# Substitutions in a nanobody against a DUF7489 protein

The nanobody covers a patch of strands and adjoining loops on its target, a DUF7489 domain-containing protein from Actinomycetes. This surface mixes nonpolar side chains with charged ones. All structures and binding effects here are computed; no binder was made or tested.

Target sequence: MSDSWEGVVLRKSRGLLDGSNLYRRLTIRLADGTAVKVRVDRDVWNNVTVGDTVSKAPGRKPVIVD

Starting nanobody: EVQLLESGGGLVQPGGSLRLSCAASGFTFNVPLESWVRQAPGKGPEWVSGIFKGGNRIYYADSVKGRFTISRDNSKNTLYLQMNSLRAEDTAVYYCARLAGDEDKVGRDYRGQGTLVTVSS

Predicted starting complex, target first:
């Protein structure tokens, strides 16, 4: 199973545990119109906006494309 | 009012080709994802192909890969599906779609009324 994906950011979300951020997620709409949730680092989460297209290659950080 | 108008369907023999067009009217078309979906008689919808904003990232369902080509003509605000080597199982109503890039607006995806493709001897 590949750790790669590409799609449009539909939503940004984060969870808290004991008053600190536990995780940051993006909801990504894939080419077939379905959606997946992925965890990302703080820097990635802070730099993407809903509507951006983001690409994740295996072993690399997600990057904004287009 | 926003409308997507598919055209180019018709009756064709197996092995033949058709080009479908999807013209949009009434709104700006800088959407993040455009796609073709088809629905055969008595079956649920099946995604066929998608193209992301920028036009360089294109995906196909395995059932059509190598036979169909999605493209976009920005000067005409028109999405195309070139269908080659058509088979009886490609018979369906074909819809184009413009898919929202905001989860709050997922119910605001746009689809046309469809164009019928019939592949029959």
């Amino acid at each position: 199973m590949s750790d790669s994906w590409e799609g449009v950011v539909l939503r940004k979300s984060r969870g808290l545990l004991d008053g600190s951020n536990l995780y940051r997620r993006l909801t990504i709409r894939l080419a077939d119109g379905t959606a997946v949730k992925v965890r990302v680092d703080r820097d990635v989460w802070n730099n993407v906006t809903v509507g951006d297209t983001v690409s994740k290659a295996p072993g690399r950080k997600p990057v904004i494309v287009d | 009012e926003v409308q997507l108008l598919e055209s180019g369907g018709g009756l064709v023999q197996p092995g033949g080709s058709l080009r479908l067009s999807c013209a949009a009217s009434g709104f700006t078309f800088n959407v993040p994802l455009e796609s073709w979906v088809r629905q055969a008689p008595g079956k649920g919808p099946e995604w066929v192909s998608g193209i992301f904003k920028g036009g360089n990232r294109i995906y196909y369902a395995d059932s059509v890969k190598g036979r169909f080509t999605i493209s976009r003509d920005n000067s005409k605000n028109t999405l195309y599906l070139q269908m080659n080597s058509l088979r009886a199982e490609d018979t369906a109503v074909y819809y184009c779609a413009r898919l929202a890039g905001d989860e709050d607006k997922v119910g605001r995806d746009y689809r046309g009324q469809g164009t019928l493709v019939t592949v029959s001897s």

Each mutant is built from and compared with the template, the best design so far. Substituted residues always belong to the binder, whose variable loops are CDR1, CDR2 and CDR3.

## Histidine in place of Leu33, glutamine in place of Arg57

Leu33 in CDR1 touches target Arg29 and Ala31. Arg57 in CDR2 forms a salt bridge with target Glu6 and touches target Val65. Does this pair raise, lower or preserve binding?

Prediction: Lowers it greatly. No reliable pose emerges. Losing nonpolar contact, the salt bridge or both could be responsible.

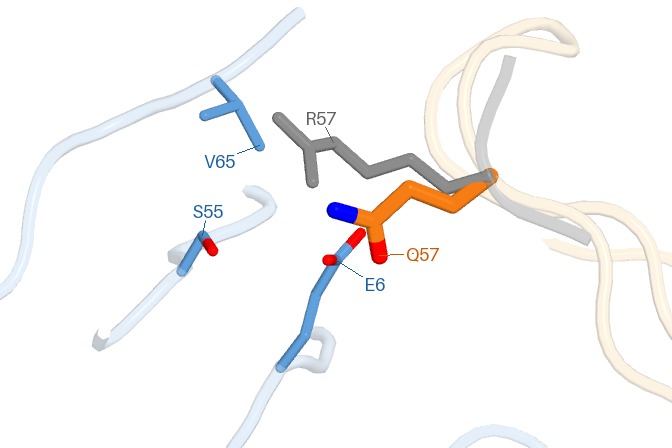
Glutamine (orange) in place of Arg57 (gray), overlaid on the template pose, with target Glu6, Ser55 and Val65 (blue). The close-ups each come from a single predicted structure, whose polar contacts are dashed; some don't hold up in repeat predictions, and the text doesn't count them.

## Serine in place of Phe52, threonine in place of Glu103

Phe52 in CDR2 covers target Gly7, Val8, Ala31 and Thr53. Glu103 in CDR3 makes a backbone hydrogen bond with target Leu10 and a salt bridge with target Arg11. Could these substitutions weaken the interaction?

Prediction: Yes, severely. The mutant cannot be placed confidently, but serine presumably cannot fill the ring's space, and threonine lacks glutamate's charge.

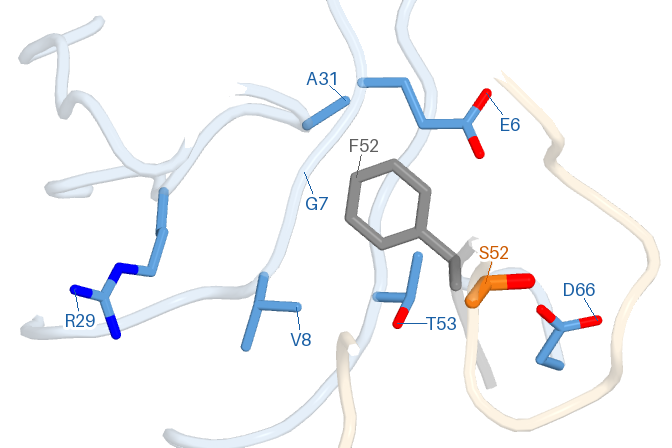
Serine in place of Phe52, overlaid on the template pose, with target Gly7, Val8, Ala31 and Thr53.

## Aspartate in place of Pro32, tyrosine in place of Phe52

Pro32 in CDR1 rests against target Val8, as does Phe52. Would this pair hurt how the binder sticks?

Prediction: Yes, badly. The pose is uncertain. Both substitutions may bring polar groups against a nonpolar surface, where shedding water is costly.

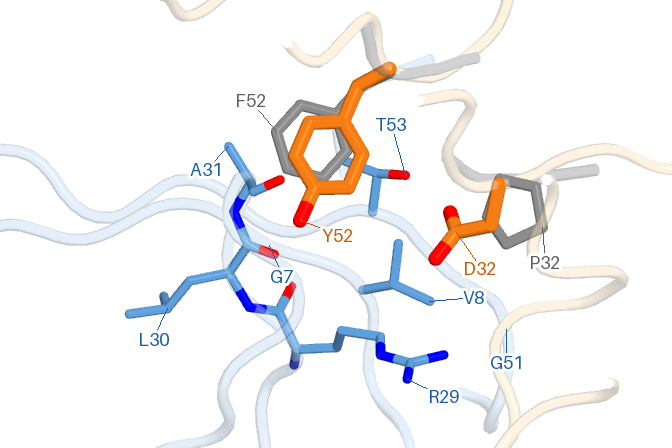
Aspartate and tyrosine in place of Pro32 and Phe52, overlaid on the template pose, with target Val8 and Ala31.

## Isoleucine in place of Leu33, arginine in place of Gly101

Leu33 meets target Arg29 and Ala31, while Gly101 in CDR3 shares a backbone hydrogen bond with target Gly51. Is binding increased, decreased or unchanged?

Prediction: Decreased. No dependable pose shows why, though isoleucine's different branching or arginine's bulk might fit poorly.

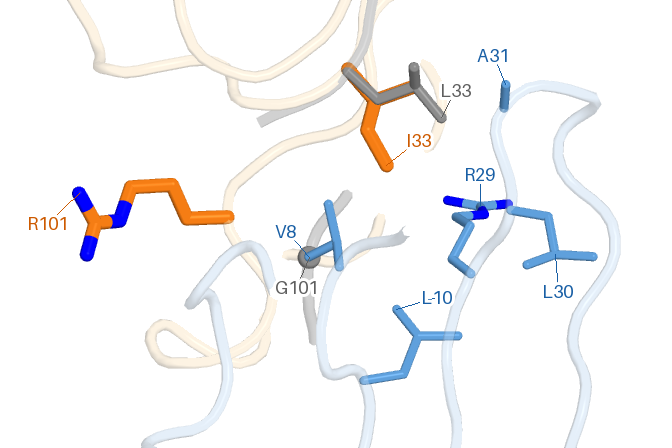
Isoleucine and arginine in place of Leu33 and Gly101, overlaid on the template pose, with target Leu10, Arg29 and Ala31.

## Histidine in place of Phe52, isoleucine in place of Arg57

Phe52 lies over target Val8 and its neighbours, and Arg57 pairs with target Glu6. Is binding impaired by these substitutions?

Prediction: Yes, heavily. The new contacts are unresolved. A smaller, more polar ring and a missing positive charge are both plausible causes.

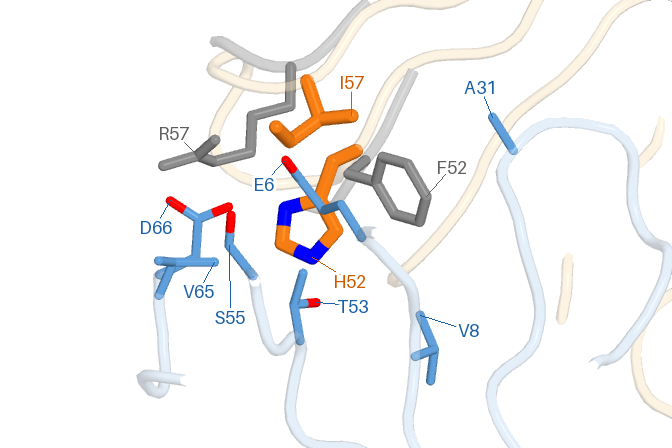
Histidine and isoleucine in place of Phe52 and Arg57, overlaid on the template pose, with target Glu6, Val8 and Ala31.

## Aspartate in place of Leu99, tyrosine in place of Val106

In CDR3, Leu99 leans on target Arg29, while Val106 only grazes target Leu10 and Arg29. Does this pair raise, lower or preserve binding?

Prediction: Lowers it. No clear pose results. Aspartate could in principle pair with arginine, but lost leucine packing or tyrosine's bulk may outweigh any attraction.

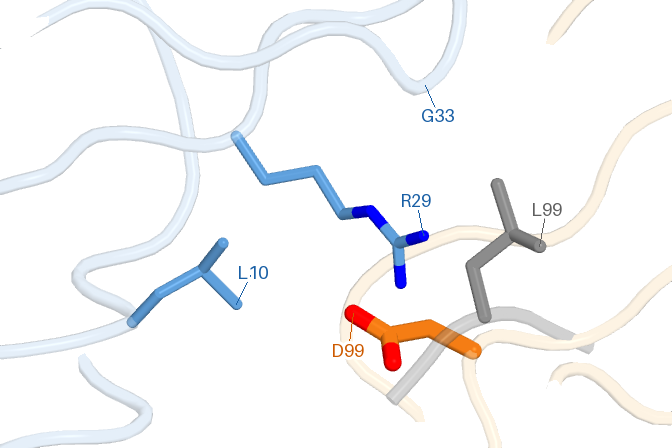
Aspartate in place of Leu99, overlaid on the template pose, with target Leu10 and Arg29.

## Serine in place of Gly54, phenylalanine in place of Arg57

Gly54 in CDR2 brushes target Asp66, and Arg57 contacts target Glu6 and Val65. Could these substitutions weaken the interaction?

Prediction: Yes, they likely weaken it. The geometry is uncertain. Phenylalanine cannot keep the salt bridge, which may explain the loss, but serine's effect cannot be separated out.

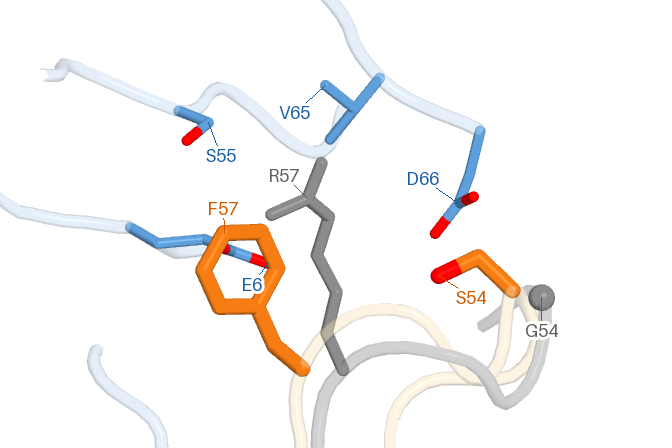
Serine and phenylalanine in place of Gly54 and Arg57, overlaid on the template pose, with target Glu6, Val65 and Asp66.

## Methionine in place of Phe52

The Phe52 ring spans target Gly7, Val8, Ala31 and Thr53. Would methionine hurt how the binder sticks?

Prediction: Yes, it should hurt. No trustworthy pose is found. Since methionine is also nonpolar, this lone substitution suggests that the ring's flat, rigid shape matters too.

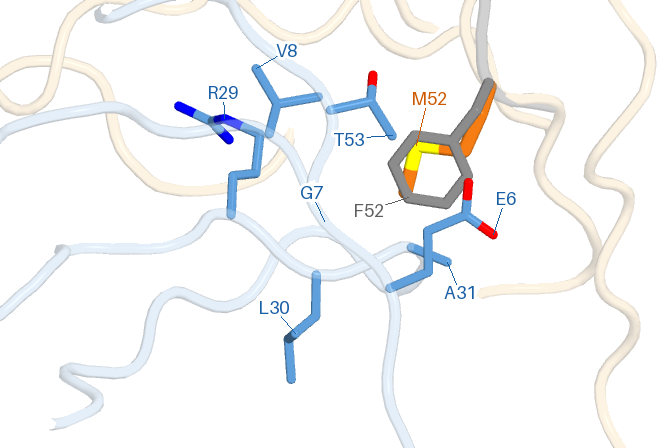
Methionine in place of Phe52, with target Gly7, Val8, Ala31 and Thr53.

## Glutamate in place of Arg57, leucine in place of Glu103

Arg57 and Glu103 form salt bridges with target Glu6 and Arg11, respectively. Is binding increased, decreased or unchanged?

Prediction: Decreased. The mutant's placement is unclear, but neither bridge can persist, and the new glutamate may repel target Glu6.

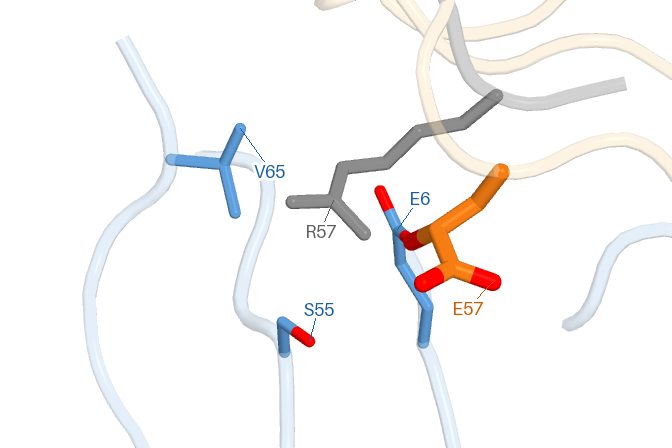
Glutamate in place of Arg57, with target Glu6, Ser55 and Val65.

## Proline in place of Gly107

Gly107 in CDR3 has no lasting contact with the target. Is binding impaired by proline here?

Prediction: Not at all; it is greatly enhanced, and this mutant becomes the template. Pro107 settles against target Leu10 and Val50, and the pose shifts. Binder Leu99 gains contact with target Val8 and Leu10. Meanwhile, target Arg29 loses its packing with binder Leu33 and its hydrogen bond to the backbone of binder Ala100, and binder Asp102 leaves target Val50. Proline probably helps by adding nonpolar contact and stiffening the loop.

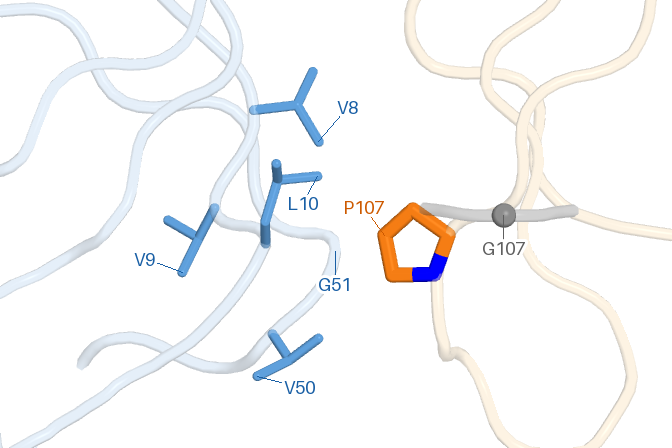
Proline in place of Gly107, with the old binder overlaid on the new pose beside target Leu10 and Val50.

## Arginine in place of Leu33, glutamate in place of Lys105

Leu33 now rests on target Ala31, and Lys105 in CDR3 just reaches target Val50. Does this pair raise, lower or preserve binding?

Prediction: Lowers it sharply. No convincing pose emerges. Arginine might crowd the interface or repel target Arg29, and the charge reversal at binder position 105 could also contribute.

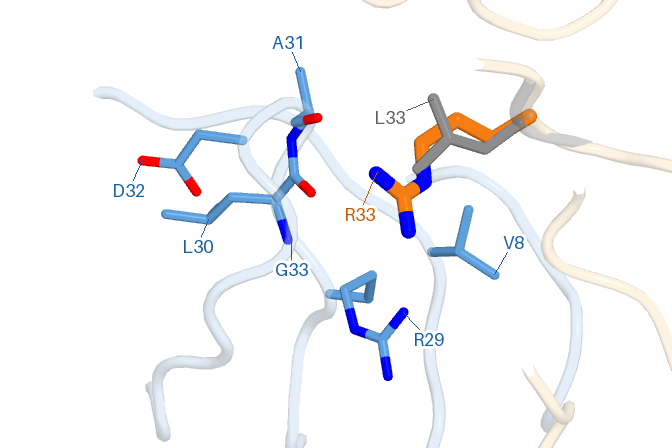
Arginine in place of Leu33, overlaid on the template pose, with target Arg29, Ala31 and Asp32.

## Serine in place of Gly54, valine in place of Gly101

Neither glycine touches the target consistently in this template. Could these substitutions weaken the interaction?

Prediction: Unlikely; they should strengthen it, and both enter the template. Ser54 touches target Thr53, Val65 and Asp66, hydrogen bonding to the backbone of the latter two. Val101 lies against target Val50 and Gly51. Either set of contacts could supply the gain. The same serine fared worse alongside phenylalanine in place of Arg57, so its partner substitution or template apparently matters.

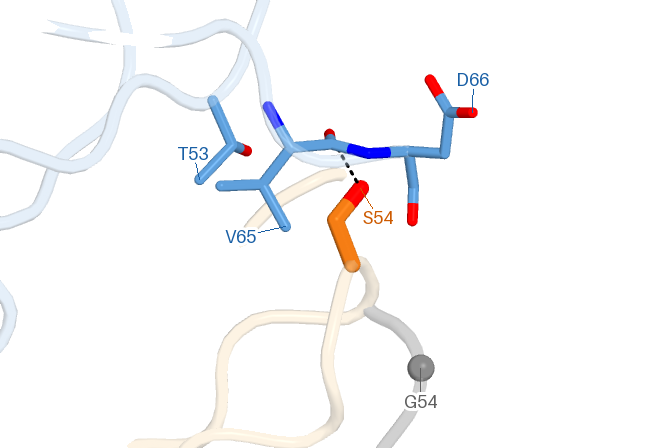
Serine in place of Gly54, with target Thr53, Val65 and Asp66.

## Tyrosine in place of Ser54, serine in place of Gly55

Ser54 touches target Thr53 and bonds to the backbone of target Val65 and Asp66, two residues that Gly55 only skims. Would this pair hurt how the binder sticks?

Prediction: No, it should help, and both are carried into the template. Tyr54 lies against target Val65 and Asp66 without serine's hydrogen bonds, while binder Ser55 hydrogen bonds to target Glu6. Binder Tyr59 gains packing against that glutamate, and binder Asn30 loses a hydrogen bond to the backbone of target Gly51. Fuller engagement of target Glu6 may outweigh the losses, though neither substitution is isolated.

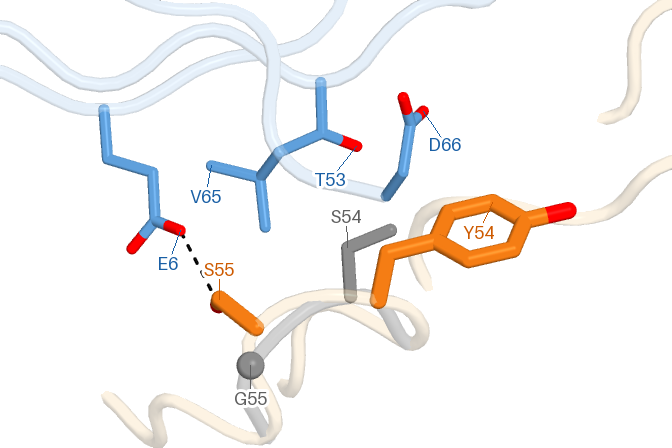
Tyrosine and serine in place of Ser54 and Gly55, with target Glu6, Val65 and Asp66.

## Valine in place of Pro32

Pro32 sits against target Val8. With valine here, is binding increased, decreased or unchanged?

Prediction: Essentially unchanged, so the template keeps proline. Valine makes the same contact, suggesting that a small nonpolar side chain suffices.

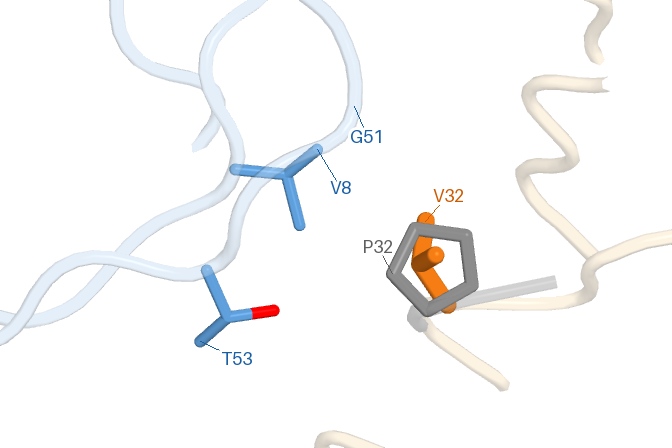
Valine in place of Pro32, with target Val8, Gly51 and Thr53.

## Methionine in place of Phe52, tryptophan in place of Leu99

Phe52 now covers target Glu6, Gly7, Val8 and Ala31, while Leu99 meets target Val8, Leu10 and Arg29. Is binding impaired by this pair?

Prediction: Yes, severely. Met52 loses target Val8, while Trp99 keeps leucine's partners. Target Glu6 loses its salt bridge with binder Arg57 and its packing with binder Tyr59, and binder Val101 leaves target Val50. Binder Asn30 and Leu33 regain contact with target Gly51 and Ala31, respectively. Methionine was already unfavorable alone, and tryptophan's bulk may further disturb the fit.

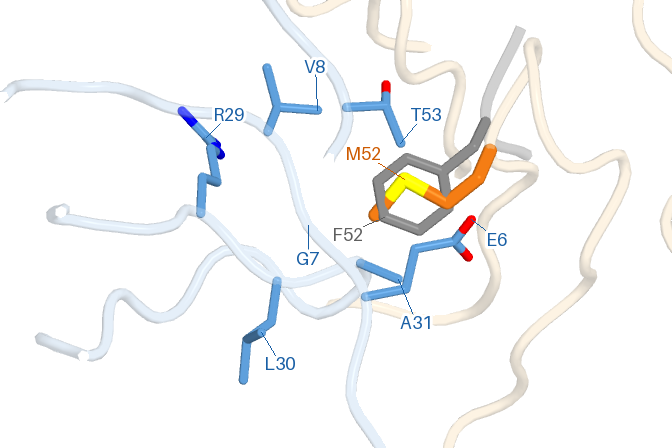
Methionine in place of Phe52, with target Glu6, Gly7, Val8 and Ala31.

## Leucine in place of Tyr54

Tyr54 rests on target Val65 and Asp66. Does leucine raise, lower or preserve binding?

Prediction: Roughly preserves it, and the template keeps tyrosine. Leu54 retains only the contact with target Val65, so the ring and its contact with target Asp66 appear dispensable.

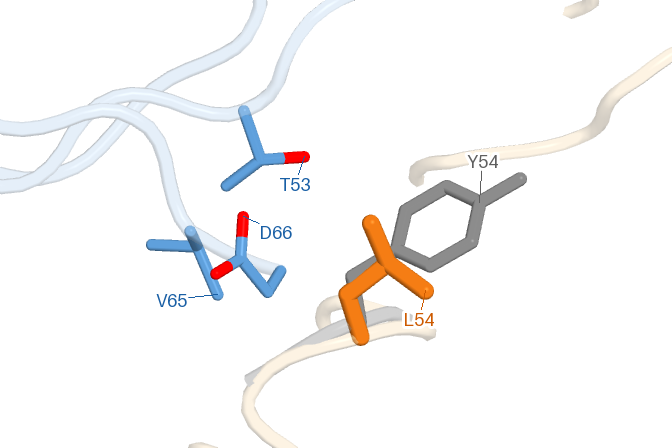
Leucine in place of Tyr54, with target Thr53, Val65 and Asp66.

## What this target wants from a binder

The best design has tyrosine in place of Gly54, serine in place of Gly55, valine in place of Gly101 and proline in place of Gly107. Its interface is confidently modelled, and it is predicted to bind far better than the start.

Final nanobody: EVQLLESGGGLVQPGGSLRLSCAASGFTFNVPLESWVRQAPGKGPEWVSGIFKYSNRIYYADSVKGRFTISRDNSKNTLYLQMNSLRAEDTAVYYCARLAVDEDKVPRDYRGQGTLVTVSS

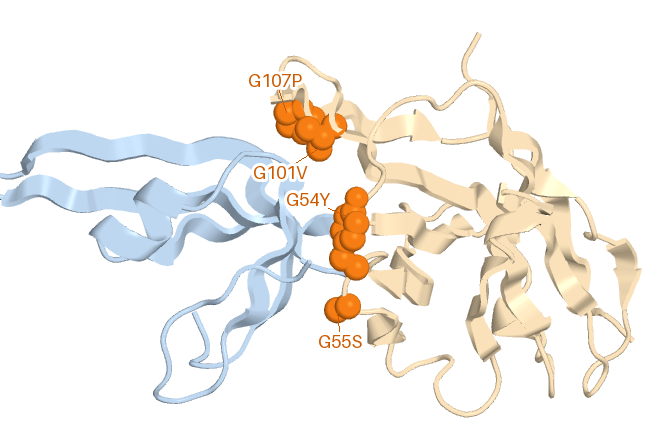
The whole final complex, with the target pale blue, the binder pale orange and side chains that differ from the start as orange spheres.

The predictions favor nonpolar cover over target Val8, Leu10 and Val50. On the binder, that means phenylalanine at 52 and proline at 107, each supported by a single substitution, and proline or valine at 32. Leucine at 99 and valine at 101 also fit, though their evidence comes from pairs. Binder position 54 accepts tyrosine or leucine against target Val65.

They also favor polar partners around this patch: binder Arg57, Ser55 and Tyr59 for target Glu6, and binder Asp109 for target Arg29. The binder's framework Trp47 contacts target Ala31 and Asp32. Binder Trp47, Tyr59 and Asp109 are never varied, so their roles rest on modelled contacts alone.

The clearest thing to avoid is replacing binder Phe52. Mutants that remove binder Arg57, put charge at binder positions 32, 33 or 99, or enlarge 99 to tryptophan are also predicted to bind worse, although each carries a second substitution that may account for the loss.